# Antibody Fv design against an RNA polymerase alpha subunit C-terminal domain

The target was an RNA polymerase alpha subunit C-terminal domain-containing protein from Oribacterium asaccharolyticum.

Target sequence: MEKNLETFTPIEELHLMVRSYECLKRAGVDSVEKLKMLSEEDLANVRNLGRRNIVDIQRKLAEREEKNANEGNSVQNADEKC

Starting Fv, numbered sequentially along the heavy (HC) and light (LC) chains: VH: QVQLQESGPGLVKPSETLSLTCTVSGGPLKGLLYYWGWIRQPPGKGLEWIGSISLNGTTYYNPSLKSRVTISVDTSKNQFSLKMNSMTAADTAVYYCARLRKYFSPSGTYIDPGFVDYWGQGTLVTVSS VL: QSALTQPPSVSGAPGQRVAISCTGSSANIGAGSAVHWYQQLPRTAPKLLIYGNSKRPSGVPDRFSGSQSGTSASLVITGLQPEDEADYFCQSYDSSLKAVVFGTGTKVTVL

Here is the predicted structure of the unmutated complex.
Amino acid sequence: MEKNLETFTPIEELHLMVRSYECLKRAGVDSVEKLKMLSEEDLANVRNLGRRNIVDIQRKLAEREEKNANEGNSVQNADEKC
Amino acid sequence: QVQLQESGPGLVKPSETLSLTCTVSGGPLKGLLYYWGWIRQPPGKGLEWIGSISLNGTTYYNPSLKSRVTISVDTSKNQFSLKMNSMTAADTAVYYCARLRKYFSPSGTYIDPGFVDYWGQGTLVTVSS
Amino acid sequence: QSALTQPPSVSGAPGQRVAISCTGSSANIGAGSAVHWYQQLPRTAPKLLIYGNSKRPSGVPDRFSGSQSGTSASLVITGLQPEDEADYFCQSYDSSLKAVVFGTGTKVTVL
Repeated sequence: MEKNLETFTPIEELHLMVRSYECLKRAGVDSVEKLKMLSEEDLANVRNLGRRNIVDIQRKLAEREEKNANEGNSVQNADEKC
Repeated sequence: QVQLQESGPGLVKPSETLSLTCTVSGGPLKGLLYYWGWIRQPPGKGLEWIGSISLNGTTYYNPSLKSRVTISVDTSKNQFSLKMNSMTAADTAVYYCARLRKYFSPSGTYIDPGFVDYWGQGTLVTVSS
Repeated sequence: QSALTQPPSVSGAPGQRVAISCTGSSANIGAGSAVHWYQQLPRTAPKLLIYGNSKRPSGVPDRFSGSQSGTSASLVITGLQPEDEADYFCQSYDSSLKAVVFGTGTKVTVL
């Protein structure tokens, strides 16, 4: 991991279920940034990943994105500083 | 900063097909947590969701419009599009493109399209002879 | 079929409280689908005001609050200000239709 990447967040920071984490890492999805770029179909095609795991992955990613938006950046329709 | 901008004709003749494109700038399209959608508003009236698309090409349409609507995505151009056939005067409206962010309920058992966190500026489409 | 119903208008004087109801059904709000709210100032695009029933995005004043109970939701504006004069729309997801649904809209007039 080189410093000049804008953001690299290890997938471990999502605190996923063990199965989810193992399946994503095996599929080469080792960062939050890579996970965000997957399609729903890509995620559904990750081997051994059940529906409950898929929902949980998306929920935890959404929670992280919500926290980041509130701490440092506004969504389009919020013009005020945080 | 992500921005959405509609483009397309402002005037459409009755029975013709409306074709609109939304160009997303400020970053590539994201697929996992977001749907990309179209919402319209007849002058002086309320909002009506037309449909949404995920990056894998799966589409979701308002049942009242489904027979004449096609939404598509082109990730290489960072764009998504609306086609609506058989336009009538009742279809005169401001058309918005939108990013919908998935929302998971506190129970965590339910995935839905969620809420619109970015709206385009809107483009008026008038249907007249 | 209208999935979410709102009063057509409400009004209040500056500084007062107004509430806007959003009445749904067992297929949407009653099924646990969250309610989101948008403010639309004249001749502008709508703006996200409340999401997830009661959460305010950054930059939305705390005089706006949302709640949900049963098959209905409510948006409350306290300390009403002239710039709050706008149209307000609720939104949810209807699981039987697999569709995003918007409320009928409410015009808030500041007297």

All structures and binding outcomes here were computed, and none was measured in an experiment.

## Step 1: HC L32Y + S54A + Y60F

In the starting design, the initial reference, HC Leu32 of CDR-H1 rested against target Leu35, Glu40, Leu43, Gln58 and Leu61. In CDR-H2, Ser54 grazed target Glu40 and Tyr60 had no stable contact. Predicted affinity fell, and the complex could not be placed reliably. Tyrosine may have crowded the leucine's site, though the changes were not separated.

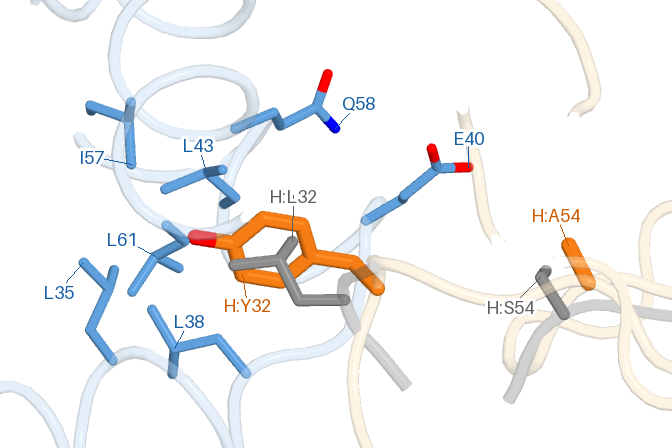
HC L32Y and S54A near target Leu35, Glu40 and Leu61, with old side chains gray, new ones orange and target residues blue. Only one of the repeated predictions is pictured each time, with dashes for its possible hydrogen bonds; only those that persist from model to model count as bonds in the text.

## Step 2: HC L33F

HC Leu33 lay against Gln58, Leu61 and Ala62 on a target helix. Phenylalanine was predicted to weaken binding. No dependable pose emerged, but a rigid ring plausibly fitted this surface less well than leucine.

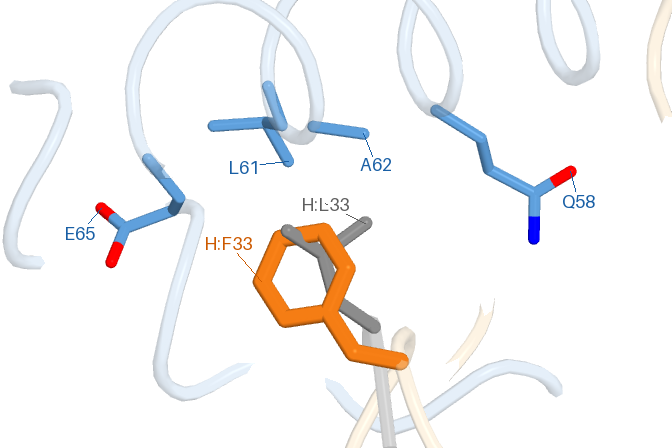
HC L33F beside target Gln58, Leu61 and Ala62.

## Step 3: HC L32I

This change kept the size and hydrophobicity of the residue facing target Leu35, Leu43 and Leu61. The variant underperformed in silico, with an uncertain binding mode. Isoleucine branches next to the backbone, so shape probably mattered here.

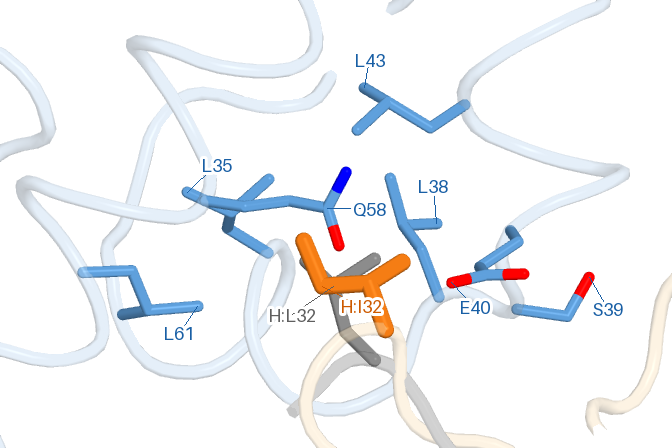
HC L32I among target Leu35, Leu43 and Leu61.

## Step 4: HC N56Y + G108A

HC Asn56 brushed target Glu40 and Glu41, while Gly108 in CDR-H3 skimmed target Val55 and Arg59. The pair was predicted to bind worse. Both changes added bulk at the rim, but without a trustworthy structure neither could be blamed.

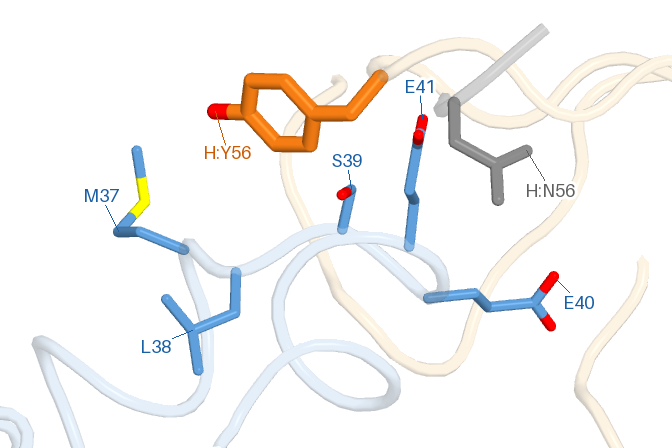
HC N56Y near target Glu40 and Glu41.

## Step 5: HC L32V + Y118H

Valine shortened HC Leu32 in its cluster of target leucines, and histidine replaced Tyr118, a CDR-H3 residue without lasting target contact. Predicted affinity decreased and the pose was unresolved. Valine shares isoleucine's branching and perhaps its problem, although His118 may have contributed.

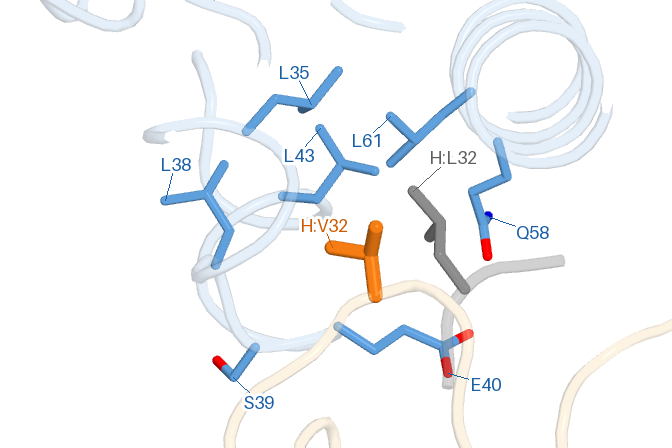
HC L32V facing target Leu35, Leu43 and Leu61.

## Step 6: HC S105P + T109D

Neither Ser105 nor Thr109, both in CDR-H3, held a steady contact with the target. Predicted affinity rose, and this became the reference. The Pro105 backbone hydrogen-bonded to target Arg59, and LC Ser58 reached target Asn70. Asp109 made no stable contact, though its charge may have suited the nearby target arginines. Either change could have been responsible.

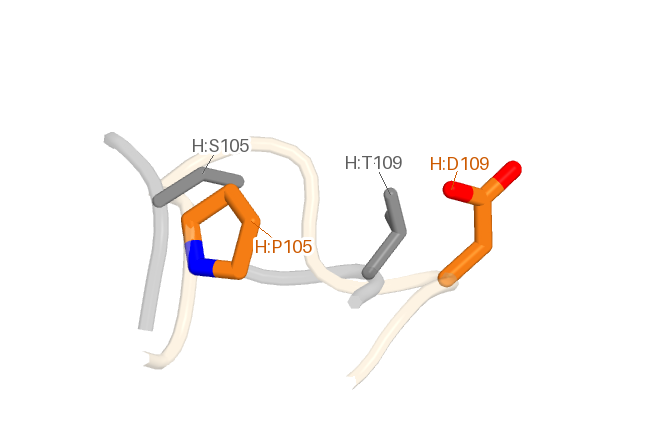
HC S105P and T109D, with no target residue close enough to draw.

## Step 7: HC L32I + LC Y51D

HC Leu32 still touched target Leu35, Glu40, Leu43 and Gln58. LC Tyr51, a framework residue, leaned on target Glu66 and hydrogen-bonded to it. This combination was predicted to weaken binding, and its placement was unreliable. Isoleucine had already fared poorly alone, and aspartate would probably repel Glu66.

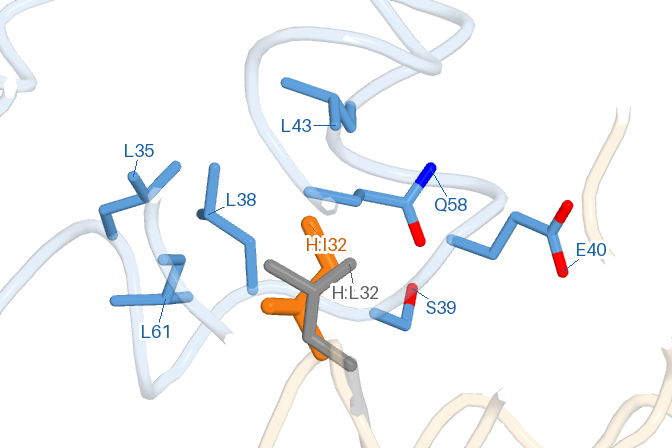
HC L32I near target Leu35, Glu40, Leu43 and Gln58.

## Step 8: HC K102Q

HC Lys102 in CDR-H3 formed a salt bridge with target Glu40 and a hydrogen bond with target Gln58. Predicted affinity fell sharply, leaving no credible pose. Glutamine can hydrogen-bond but is neutral, which suggested that the charge pair mattered.

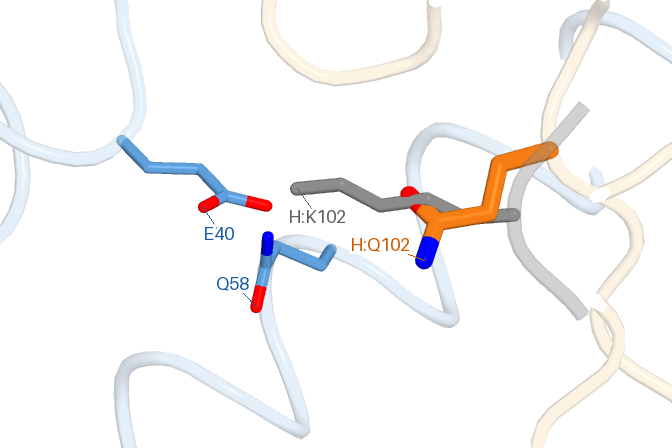
HC K102Q beside target Glu40 and Gln58.

## Step 9: HC L32Y + R101T

Tyrosine again replaced HC Leu32 beside target Leu35 and Leu43, while threonine replaced CDR-H3 Arg101, which hydrogen-bonded to the backbone of target Ala62. The variant was predicted to bind far worse, and its orientation was unsettled. The ring may have crowded its site, and threonine lacked arginine's reach and charge.

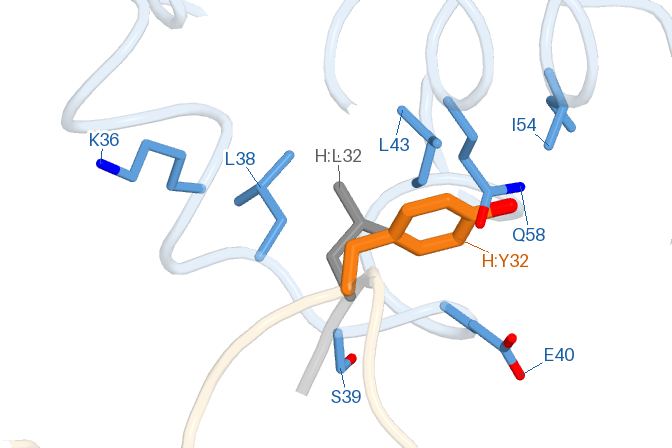
HC L32Y laid onto the earlier design's pose, near target Glu40, Leu43 and Gln58.

## Step 10: HC L32F + P105E + LC S58N

HC Leu32 occupied the same site, and the Pro105 backbone bonded to target Arg59. LC Ser58 in CDR-L2 hydrogen-bonded with target Asn70 and touched Asn73. Predicted affinity decreased steeply. With no reliable complex, the cause stayed open, though an aromatic at HC 32 had again accompanied a loss.

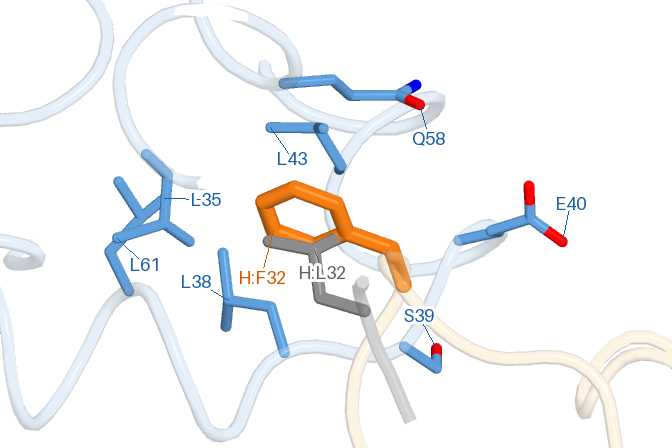
HC L32F among target Leu35, Leu43 and Leu61.

## Step 11: HC K102N

Asparagine replaced the lysine that paired with target Glu40 and bonded to Gln58. It underperformed the reference in silico and gave no firm pose. A second neutral amide faring poorly supported a need for positive charge, and perhaps length.

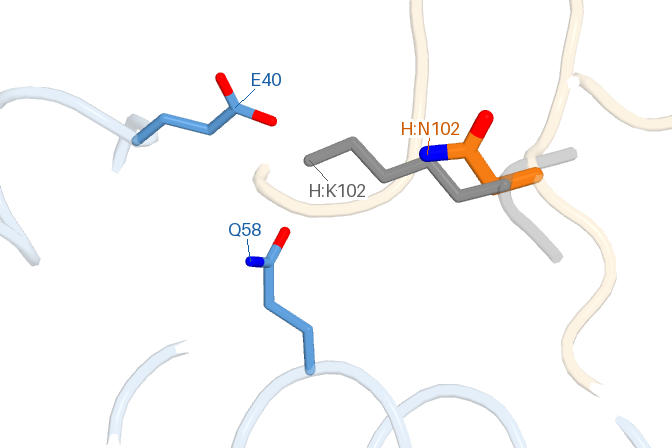
HC K102N near target Glu40 and Gln58.

## Step 12: HC K30A + L33Y + F104L

In CDR-H1, Lys30 sat near the like charge of target Lys36, and Leu33 touched target Gln58, Leu61 and Ala62. CDR-H3 Phe104 covered target Gln58, Arg59 and Ala62. Predicted affinity fell, and the arrangement was uncertain. Any relief of repulsion was perhaps outweighed by a ring at HC 33 or reduced packing at HC 104.

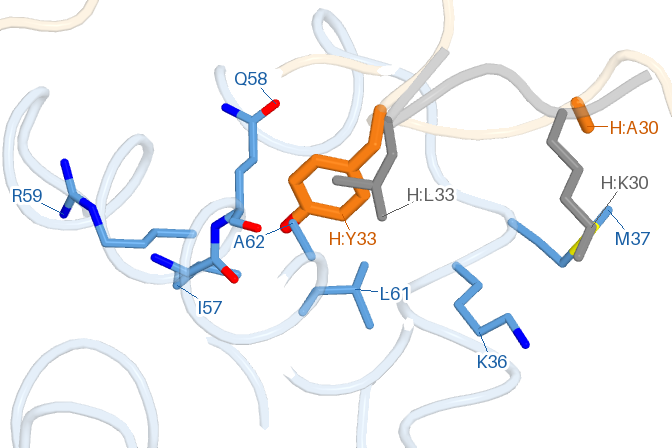
HC L33Y and K30A laid onto the earlier design's pose, with target Lys36, Gln58, Leu61 and Ala62.

## Step 13: HC I111Y

HC Ile111 in CDR-H3 rested on target Val55. Tyrosine was predicted to strengthen binding and joined the reference. It kept that contact and added a hydrogen bond to target Glu40. HC Phe104 also regained Val55, while LC Ser58 let go of target Asn70. A ring with a polar tip apparently suited this mixed surface.

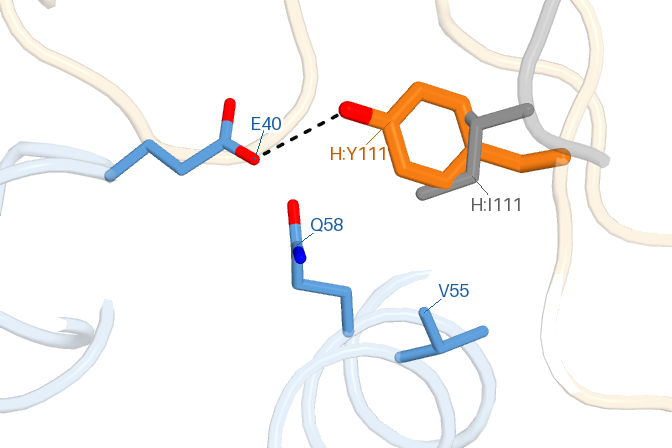
HC I111Y with target Glu40, Val55 and Gln58.

## Step 14: HC D117N

HC Asp117, at the base of CDR-H3, had no persistent target contact. Predicted affinity increased, and the change was kept. Asn117 did not engage the target either, but HC Arg101 exchanged its bond to the target Ala62 backbone for packing and a salt bridge with Glu66. Removing a negative charge may have freed the arginine.

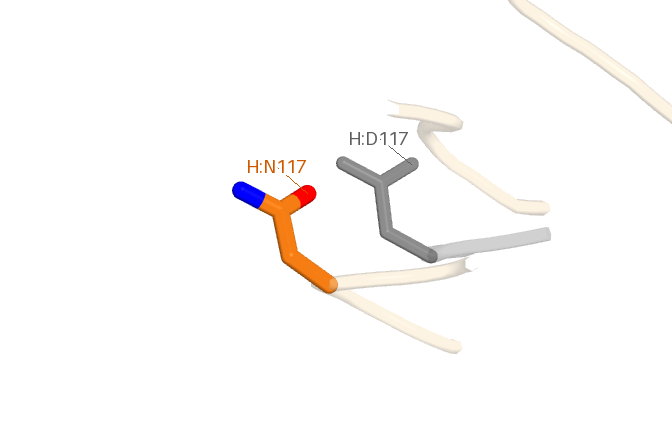
HC D117N, with no target residue within drawing range.

## Step 15: HC L32S + N56S + T59A

HC Leu32 touched target Leu35, Glu40, Leu43 and Gln58, and shared a backbone hydrogen bond with Lys36. In CDR-H2, Asn56 grazed target Glu40 and Glu41, and Thr59 had no steady partner. The variant outperformed the reference in silico and replaced it.

The Ser32 backbone now bonded to the target Leu38 backbone and to Gln58, and the residue nestled against Ser39 and Glu40. Ser56 only brushed target Glu41, Ala59 stayed clear, and HC Lys102 lost its bond to target Gln58. A small, unbranched residue may have let CDR-H1 settle differently, but serine was never tested alone.

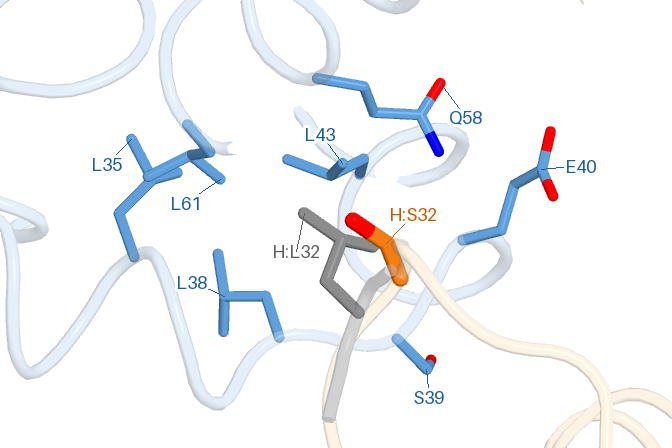
HC L32S beside target Leu38, Ser39, Glu40 and Gln58.

## Step 16: HC K30A + P105Q

HC Lys30 now lay against target Met37, and Pro105 retained its backbone bond to target Arg59. Predicted affinity was essentially unchanged, so the reference stayed. Both contacts survived, suggesting that neither needed the previous side chain.

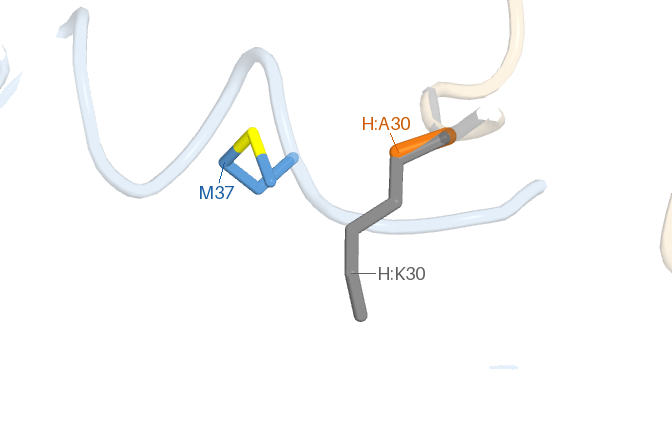
HC K30A against target Met37.

## Step 17: HC S107D + G108S + D112T

In CDR-H3, Ser107 skimmed target Arg59, the Gly108 backbone hydrogen-bonded to it, and Asp112 had no stable contact. The variant was predicted to bind about as well and was not adopted. Ser108 kept the backbone bond, while Asp107 gained no salt bridge. HC Arg101 lost its packing on target Glu66 and Tyr111 its bond to Glu40, without evident net cost.

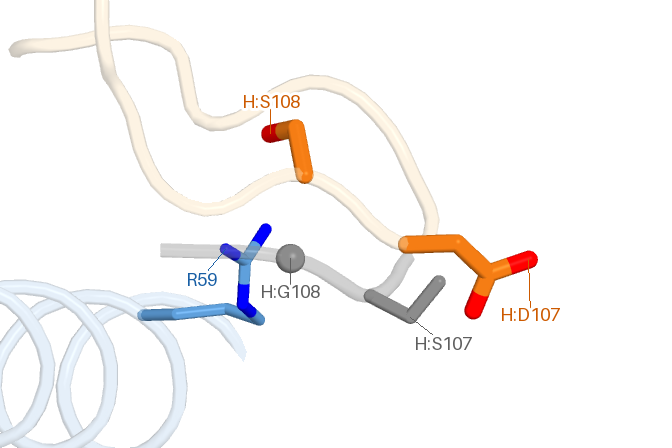
HC G108S and S107D near target Arg59.

## Step 18: HC Y35L

HC Tyr35 in CDR-H1 made no consistent target contact. Predicted affinity held level, and the reference was retained. Leu35 likewise stayed off the target, which probably explained the tolerance, although HC Phe104 slipped off target Val55.

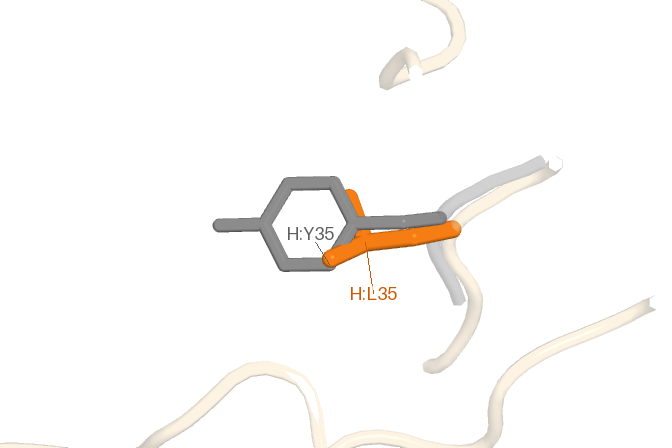
HC Y35L, with no target residue near enough to show.

## The final design

The best design came from step 15 and carried HC L32S + N56S + T59A + S105P + T109D + I111Y + D117N, with the LC unchanged. It was predicted to bind far better than the start, with a confidently modelled interface.

Final sequences: VH: QVQLQESGPGLVKPSETLSLTCTVSGGPLKGSLYYWGWIRQPPGKGLEWIGSISLSGTAYYNPSLKSRVTISVDTSKNQFSLKMNSMTAADTAVYYCARLRKYFPPSGDYYDPGFVNYWGQGTLVTVSS VL: QSALTQPPSVSGAPGQRVAISCTGSSANIGAGSAVHWYQQLPRTAPKLLIYGNSKRPSGVPDRFSGSQSGTSASLVITGLQPEDEADYFCQSYDSSLKAVVFGTGTKVTVL

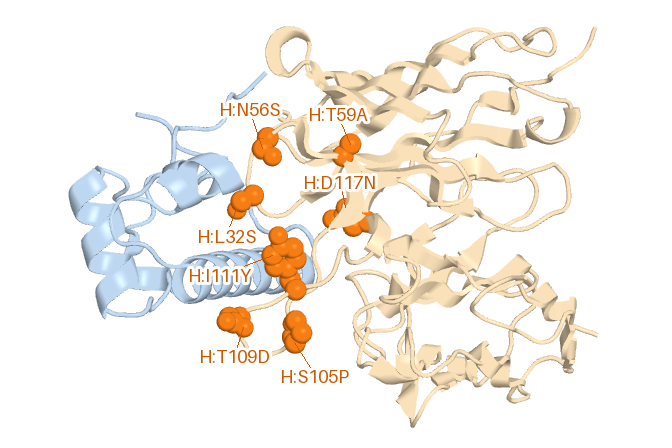
The final complex, with the target pale blue, the binder pale orange and side chains differing from the start as orange spheres.

## What the target wants

The predictions favored coverage of the target helix bearing Val55, Gln58, Arg59, Leu61 and Ala62 by leucine at HC 33, phenylalanine at HC 104 and tyrosine at HC 111. They also favored positive charges and hydrogen-bond donors opposite the glutamates. Target Glu40 was met by HC Lys102 and Tyr111, Glu65 by HC Arg101 and Tyr34, and Glu66 by HC Arg101 and LC Tyr51. Neutral asparagine at HC 117 appeared to help indirectly.

Backbone contacts completed the interface: HC 105 and 108 held target Arg59 and tolerated some side-chain variation, while a small serine at HC 32 accompanied bonds to target Leu38 and Gln58.

The clearest things to avoid, on these predictions, were neutral amides at HC 102, aromatics at HC 33 and isoleucine at HC 32. Valine or aromatics at HC 32, threonine at HC 101 and aspartate at LC 51 also looked unfavorable, but were tested only alongside other changes.